# A nanobody against a bacterial hydrolase, side chain by side chain

A tryptophan sits in one of the helices of our target, a bacterial alpha/beta hydrolase family protein. Its broad ring shares the binding site with two phenylalanines and several polar loops. Every structure here is a model, and every verdict on binding comes from a computed assessment of the interface, with nothing measured.

The target sequence: MDRGRVAAAGHSFAGQTAAVLLGLRVADPRTGVAEDLSDPRITAGLLLATAGKGGDHLSPFAAENLPWLREMDFSHVTAPALVVAGDKDALPPTTQGPEWTIEPYALSPGPKSLLTLFDAQHSLGGISRYEAAETTDENPARVALVQQVTLACLRHVLGIDGSAWAAAQAALAGTRHPTGRLESK

The starting nanobody: QVQLVETGGGLVQAGGSLRLSCAASGNISSIGIMGWFRQAPGKQRELVAAIARGGSTEYADSVKGRFTISRDNTKGSVYLQMNSLKPEDTAVYYCAALDGLYYYYFQDYWGRGTQVTVSS

The predicted pose of the binder on its target:
Amino acid sequence: MDRGRVAAAGHSFAGQTAAVLLGLRVADPRTGVAEDLSDPRITAGLLLATAGKGGDHLSPFAAENLPWLREMDFSHVTAPALVVAGDKDALPPTTQGPEWTIEPYALSPGPKSLLTLFDAQHSLGGISRYEAAETTDENPARVALVQQVTLACLRHVLGIDGSAWAAAQAALAGTRHPTGRLESK
Amino acid sequence: QVQLVETGGGLVQAGGSLRLSCAASGNISSIGIMGWFRQAPGKQRELVAAIARGGSTEYADSVKGRFTISRDNTKGSVYLQMNSLKPEDTAVYYCAALDGLYYYYFQDYWGRGTQVTVSS
């Protein structure tokens, strides 16, 4: 049995690092060369509130200090991944608003899934709380949903068990769930 | 890896001043960008100010001329001097740091926040 298969996961910029390990190519702003830094042992991904392509929407500060965000190539992110995005996540470095953190789903080839969390901002209700206190975006039901869906997705894509994933897809189809929506491609 | 602790929040009358401090601890040598965000009840979290290790800064339009960000790279500290405070500045203020050695390997960190309340 291959015990070297792992999932890459990250929130925000750690999610960009996870995406790079999954095949995201980022052009070096000085040379224009986009290296393949993927690890073939990583066969699934979890990208939470993760940056999309900045393009011409980068702020002047971000363009100066984070120039690699301008050009991102998701076309080689071919492993199954769950993208989790808040529909109120509008933080810098761009002016694109919530669509920016949906782009890892939109711009990557399938298979991919997108969990959209209603009224969620960048912290997604406190998911990435390491040593953090309660925030105004704190929402235990949202955190529980994300934990359940991410576990179900990872078990499914790693070949462990698909039953919880099937239940999550059925429960979160469309906009009927008060907390979020799940879609796949 | 990195922990951020904010201090200096409190209650102040409109027109007053506060100075927020944020201390970073842990492995701070690769922190390139530090900043302050704020979130008022029912609103999205927004950037207030950011500062790069080299000293370049960015400010939200709503605070330009009133707020000043500074950092001490040796201590891993970032500061926000807030002058001419308005009731609209009432929010929880969060310290943030962006840590990374290479443009492919970096991570953001967030503090717990400190409440700033500006009364009219």
């Amino acid at each position: 049995m291959d015990r070297g298969r792992v999932a890459a996961a990250g929130h925000s910029f750690a999610g960009q690092t996870a995406a790079v390990l999954l095949g995201l190519r980022v052009a070096d702003p000085r040379t224009g060369v986009a290296e393949d830094l993927s690890d073939p042992r990583i066969t699934a991904g979890l990208l939470l509130a993760t940056a999309g392509k900045g393009g011409d929407h980068l702020s002047p500060f971000a363009a100066e200090n984070l120039p690699w965000l301008r050009e991102m190539d998701f076309s080689h992110v071919t492993a199954p991944a769950l993208v989790v995005a808040g529909d109120k996540d509008a933080l810098p470095p761009t002016t694109q608003g919530p669509e920016w953190t949906i782009e890892p789903y939109a711009l990557s080839p399938g298979p991919k899934s997108l969990l959209t969390l209603f009224d969620a901002q960048h912290s997604l209700g406190g998911i990435s709380r390491y040593e953090a206190a309660e925030t105004t975006d704190e929402n235990p039901a949202r955190v529980a949903l994300v934990q359940q869906v991410t576990l179900a997705c990872l078990r499914h894509v790693l070949g462990i068990d698909g039953s919880a994933w099937a239940a999550a897809q059925a429960a979160l189809a469309g906009t009927r769930h008060p907390t979020g929506r799940l879609e796949s491609k | 890896q990195v922990q951020l602790v904010e201090t200096g929040g409190g209650l102040v009358q409109a027109g007053g001043s506060l100075r927020l401090s944020c201390a970073a601890s842990g492995n701070i040598s690769s922190i390139g960008i530090m900043g302050w965000f704020r979130q008022a009840p029912g609103k999205q979290r927004e950037l207030v100010a950011a500062i790069a290790r080299g000293g370049s800064t960015e400010y939200a339009d709503s605070v330009k001329g009133r707020f000043t960000i500074s950092r001490d790279n040796t201590k891993g500290s970032v500061y926000l001097q807030m002058n001419s405070l308005k009731p609209e500045d009432t929010a929880v203020y969060y310290c943030a740091a962006l840590d990374g050695l290479y443009y492919y390997y970096f991570q953001d960190y967030w503090g717990r926040g400190t409440q700033v309340t500006v009364s009219s």

Numbering runs sequentially along each chain, without an antibody scheme. The binder's CDR3 loop lies against the target's tryptophan, W68, and against F13. CDR1 and CDR2 gather around target F61, while the framework meets L91, P92 and Q121. All substitutions are in the binder, and each variant is built on, and compared with, the best design so far.

## CDR3 and its neighbouring loops

Q: What do Y105L and Q107E do together?

A: Predicted binding is essentially unchanged, so neither is kept. Like the tyrosine before it, L105 only grazes target T17. Q107 brushes the target's F13 and A14, whereas E107 rests against A14 and forms a salt bridge with R129. A new charge pair need not pay off, perhaps because both partners must give up water.

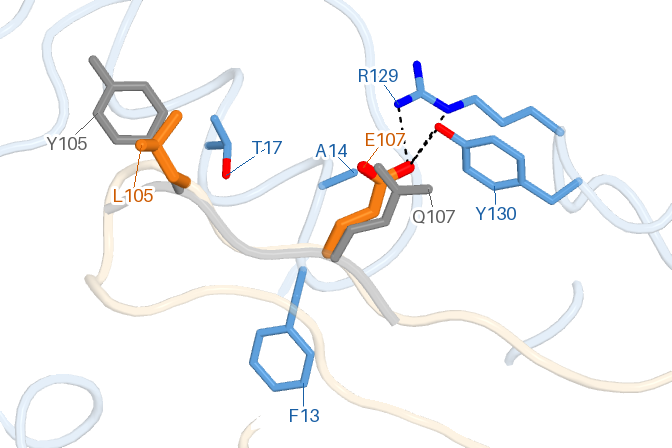
Q107E and Y105L near target F13, A14, T17 and R129, with old side chains in gray, new ones in orange and target residues in blue. Dashes in these pictures mark polar contacts in a single prediction; the description keeps to bonds found in a majority of the models.

Q: How does I33S fare alongside Y103F?

A: Predicted binding is greatly reduced, and the variant is dropped. Originally, I33 nestles against target F61, N65 and L66, while Y103 lies against V26, D28 and W68 and hydrogen-bonds to D28. Serine gives up hydrophobic bulk and phenylalanine lacks the hydroxyl. Either could matter, and the variant cannot be placed reliably enough to tell.

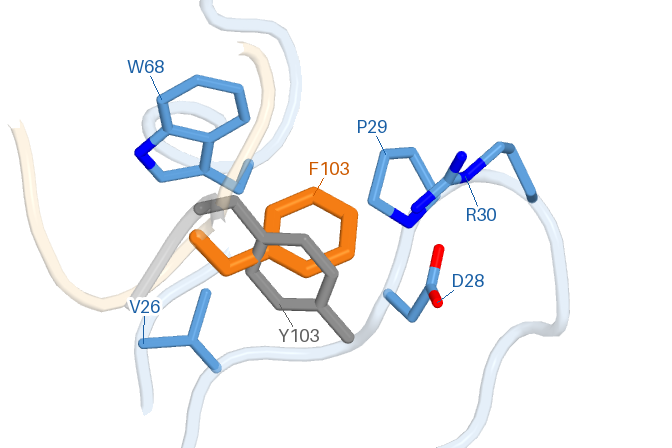
Y103F beside target V26, D28 and W68.

Q: What about S56G with Y104R?

A: The pair leaves predicted binding about level and is not adopted. Glycine loses the serine's hydrogen bond to target N65 and only skims F61. R104 keeps the tyrosine's contact with target L37 and adds a salt bridge to E35. The effects may cancel, or both may be small.

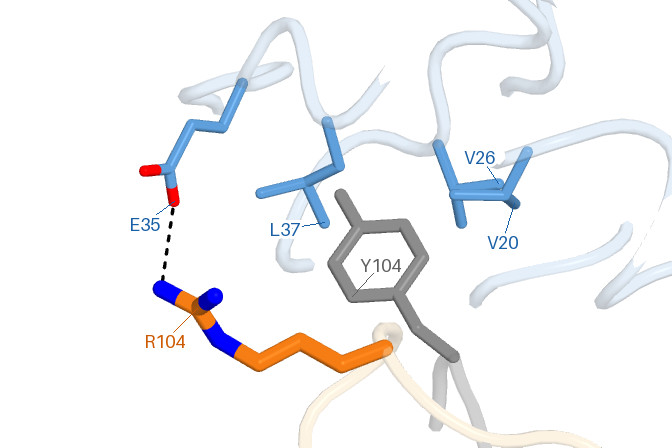
Y104R with target E35 and L37.

Q: What happens with A50W and D108E?

A: Predicted binding is improved, making this the best design so far. W50 meets target F61 as alanine did, but offers a large aromatic surface. E108 keeps the aspartate's hydrogen bond to target S12 and its contact with F13, though it loses the bond to the F13 backbone. Fuller coverage of F61 is a plausible explanation, but the two substitutions are not tested separately.

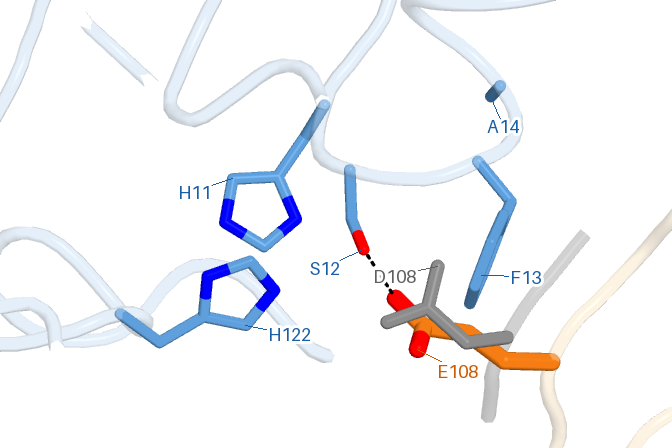
D108E among target H11, S12, F13 and H122.

Q: And A52G, Y103N and E108I in combination?

A: These sharply reduce predicted binding and are discarded. Beforehand, A52 touches target F61, Y103 spans V20, V26, L37 and W68, and E108 hydrogen-bonds to S12. The substitutions remove a methyl group, an aromatic ring and a charge at once. With no trustworthy model of the complex, the loss cannot be assigned to any one.

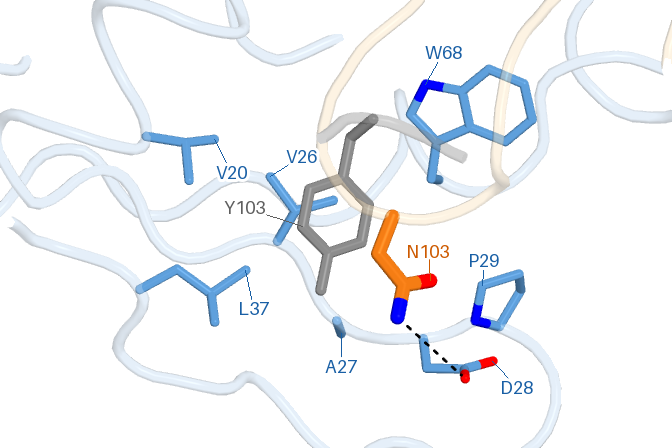
Y103N near target V20, V26, L37 and W68.

## Around the target's W68 and N65

Q: What comes of G32L, G100V and L101R?

A: The trio improves predicted binding, and all three are carried forward. Neither glycine had a consistent target contact. Now V100 sits against W68, and L32 lightly brushes N65, L66 and W68. R101 loses the leucine's faint touch on W68 and finds no stable partner. Elsewhere, binder L98, Y103 and Y105 gain contacts with target L66, A27 and T17, respectively. Extra hydrophobic cover for the tryptophan may help, as may stiffer loops, though the credit belongs to the set.

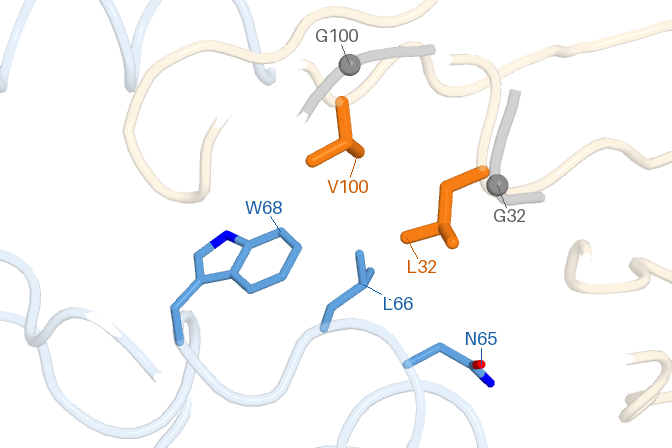
G32L and G100V beside target N65, L66 and W68.

Q: How do L32F and Y105F compare?

A: There is little change in predicted binding, so L32 and Y105 stay. F32 settles against target N65, where leucine made only glancing contact. F105 meets target T17 just as tyrosine does, suggesting that the hydroxyl contributes little here.

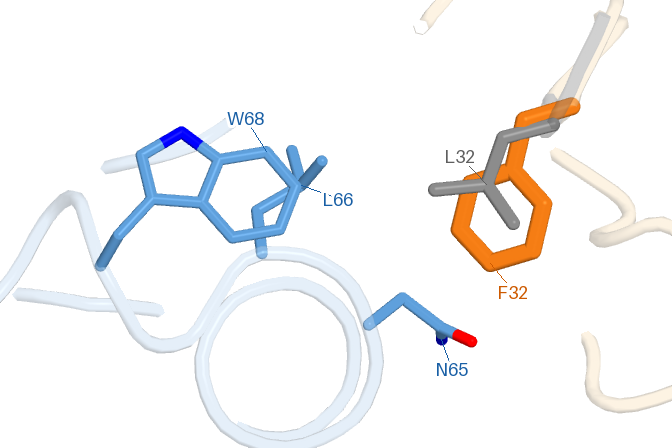
L32F next to target N65, L66 and W68.

Q: What if Y104R is paired with A52T?

A: Predicted binding holds steady, and the pair is set aside. T52 keeps alanine's contact with target F61 and reaches N65, while binder S56 loses its hydrogen bond to N65. R104 again pairs with target E35 and touches L37, but gives up the tyrosine's V20 contact and backbone hydrogen bond to T17. This looks like an even trade.

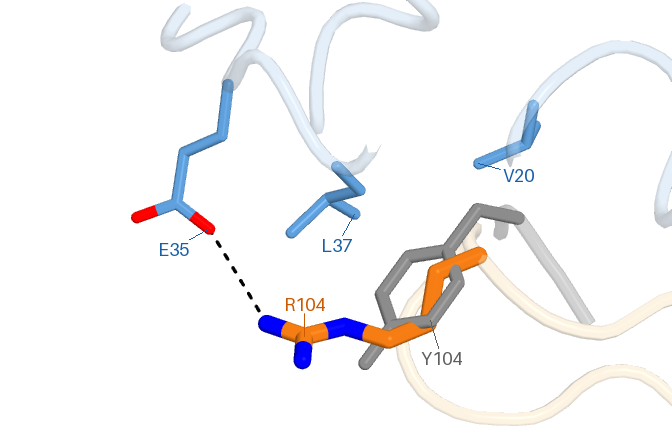
Y104R among target V20, E35 and L37.

## The S12 loop and the F61 patch

Q: What does E108N do alone?

A: It reduces predicted binding, so glutamate remains. E108 hydrogen-bonds to target S12 and leans on F13, whereas asparagine hovers loosely near H11, S12, F13, A14 and E131. Binder Q39 also loses a hydrogen bond to target T136. Since the similarly sized aspartate could bond to S12, the missing negative charge probably matters more than the shorter reach.

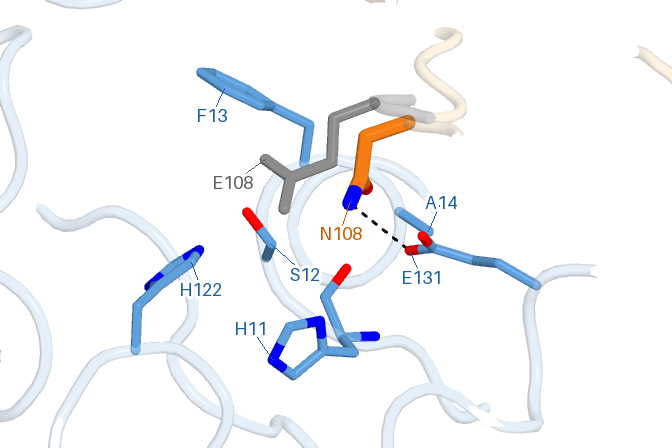
E108N near target H11, S12, F13 and E131.

Q: Where do S56T, E58K and Y103I lead?

A: To greatly reduced predicted binding, and none is retained. In the best design so far, S56 bonds to target N65 and E58 rests on F61. Y103 covers V26 through P29 and W68, with a backbone hydrogen bond to W68. Branched isoleucine may be a poor stand-in for that flat ring, but the charge reversal and the threonine could also contribute. The variant's placement is too uncertain to read new contacts.

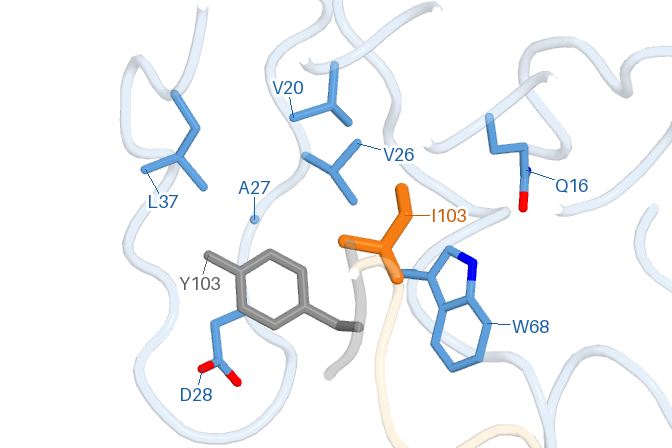
Y103I with target V26, A27, D28 and W68.

Q: What is the effect of A52S?

A: Predicted binding is about the same, and alanine stays. Both side chains touch target F61, so this spot appears to accept a small residue with or without a hydroxyl.

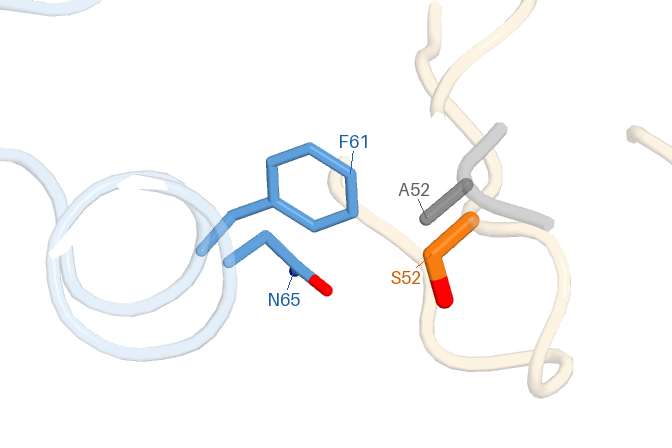
A52S beside target F61 and N65.

Q: And I51T, next door?

A: It makes no real difference to predicted binding and is left out. Isoleucine and threonine alike only skim target F61, which suggests a peripheral position. The bond from binder Q39 to target T136 disappears here too, apparently at little cost.

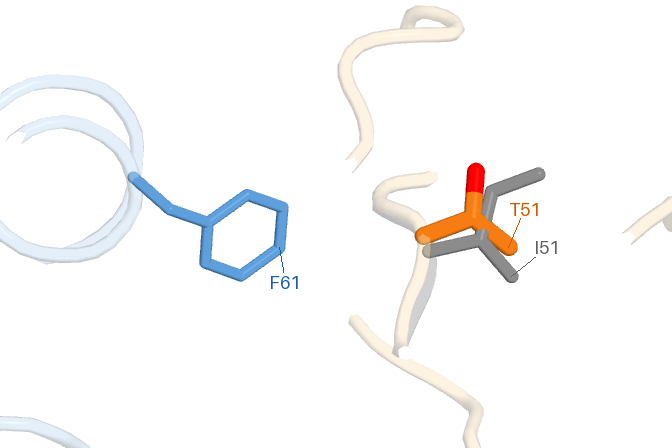
I51T near target F61.

## The F13, W68 and F61 surfaces

Q: What happens with F106A?

A: Predicted binding is improved, and this becomes the best design so far. F106 contacts target F13, Q16 and W68, while alanine keeps only F13. Those lost contacts do not explain the gain. Possibly the ring crowds this spot, and a methyl group lets CDR3 sit more comfortably.

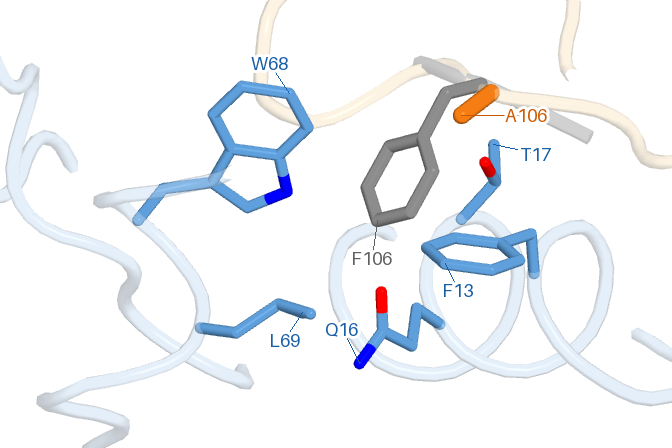
F106A among target F13, Q16 and W68.

Q: What do L32F and S56L do together?

A: They reduce predicted binding and are not taken up. F32 again firms up leucine's light contact with target N65. L56 swaps the serine's hydrogen bond to N65 for contacts with F61 and E64. L32F was tolerated in an earlier pairing, so suspicion falls on S56L. Other variants lose that hydrogen bond without a net penalty, making greasy bulk beside the charged E64 the likelier problem.

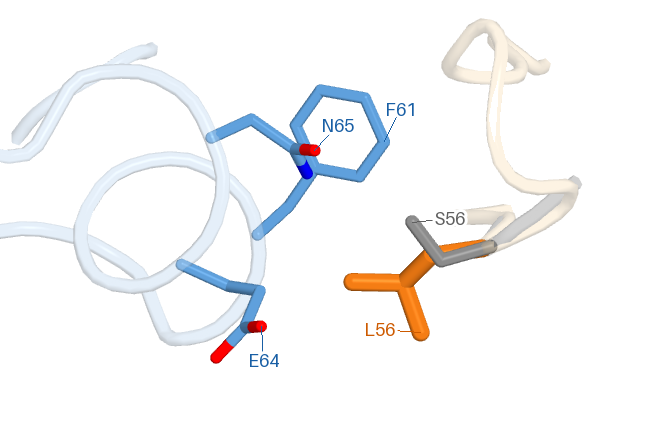
S56L against target F61, E64 and N65.

Q: How about Y103N, Y105S and A106F?

A: Predicted binding falls steeply, and the variant is rejected. The binder shifts on the target. N103 gives up the tyrosine's hold on V26 through P29 and W68, and merely brushes L37. S105 loosens the contact with T17, while the restored F106 again reaches Q16 and W68 as well as F13. Binder Y104 moves from L37 to V26 and W68, seemingly into the vacated space. Losing Y103 is a likely contributor, though the variant also undoes the favourable F106A.

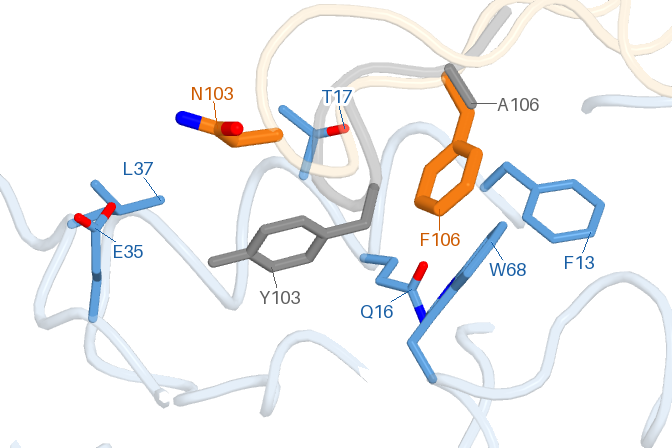
Y103N and A106F near target F13, Q16, L37 and W68, with the old binder laid onto the new pose.

Q: What does I33M do?

A: Predicted binding is reduced, so isoleucine stays. Both residues contact target F61 and L66, but with methionine, binder W50 loses target P92 and binder L98 loses L66. The compact, branched isoleucine may support the surrounding packing better than a flexible chain.

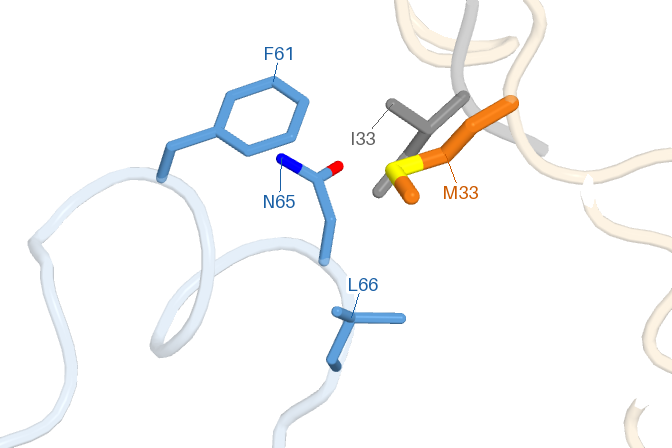
I33M beside target F61, N65 and L66.

## What this target wants

The best design overall carries G32L, A50W, G100V, L101R, F106A and D108E. Its predicted binding is greatly improved over the start, although confidence in the modelled interface is only moderate.

The final sequence: QVQLVETGGGLVQAGGSLRLSCAASGNISSILIMGWFRQAPGKQRELVAWIARGGSTEYADSVKGRFTISRDNTKGSVYLQMNSLKPEDTAVYYCAALDVRYYYYAQEYWGRGTQVTVSS

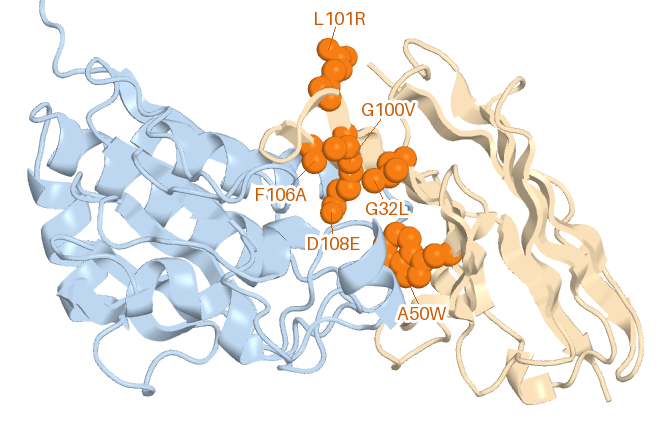
The whole final complex, with the target in pale blue, the binder in pale orange and side chains that differ from the start as orange spheres.

The predictions favor hydrophobic cover for the target's aromatic residues. Around F61, that means branched I33 and large W50 on the binder, with a small residue at 52. At W68, it means V100 and Y103, with L32 nearby. W50, V100 and L32 arrived in groups, so their individual worth is uncertain. Every variant replacing Y103 has far weaker predicted binding, though each includes other substitutions.

Near target F13 and S12, the models prefer small alanine at binder position 106 and an acidic side chain at 108. Binder L98 and the framework contacts with target K88, L91, P92 and Q121 persist in the final design but are untested.

The predictions argue against replacing Y103, and against methionine at 33, phenylalanine at 106, asparagine at 108 and probably leucine at 56. Added salt bridges to target E35 or R129 bring no net predicted gain in the combinations tried.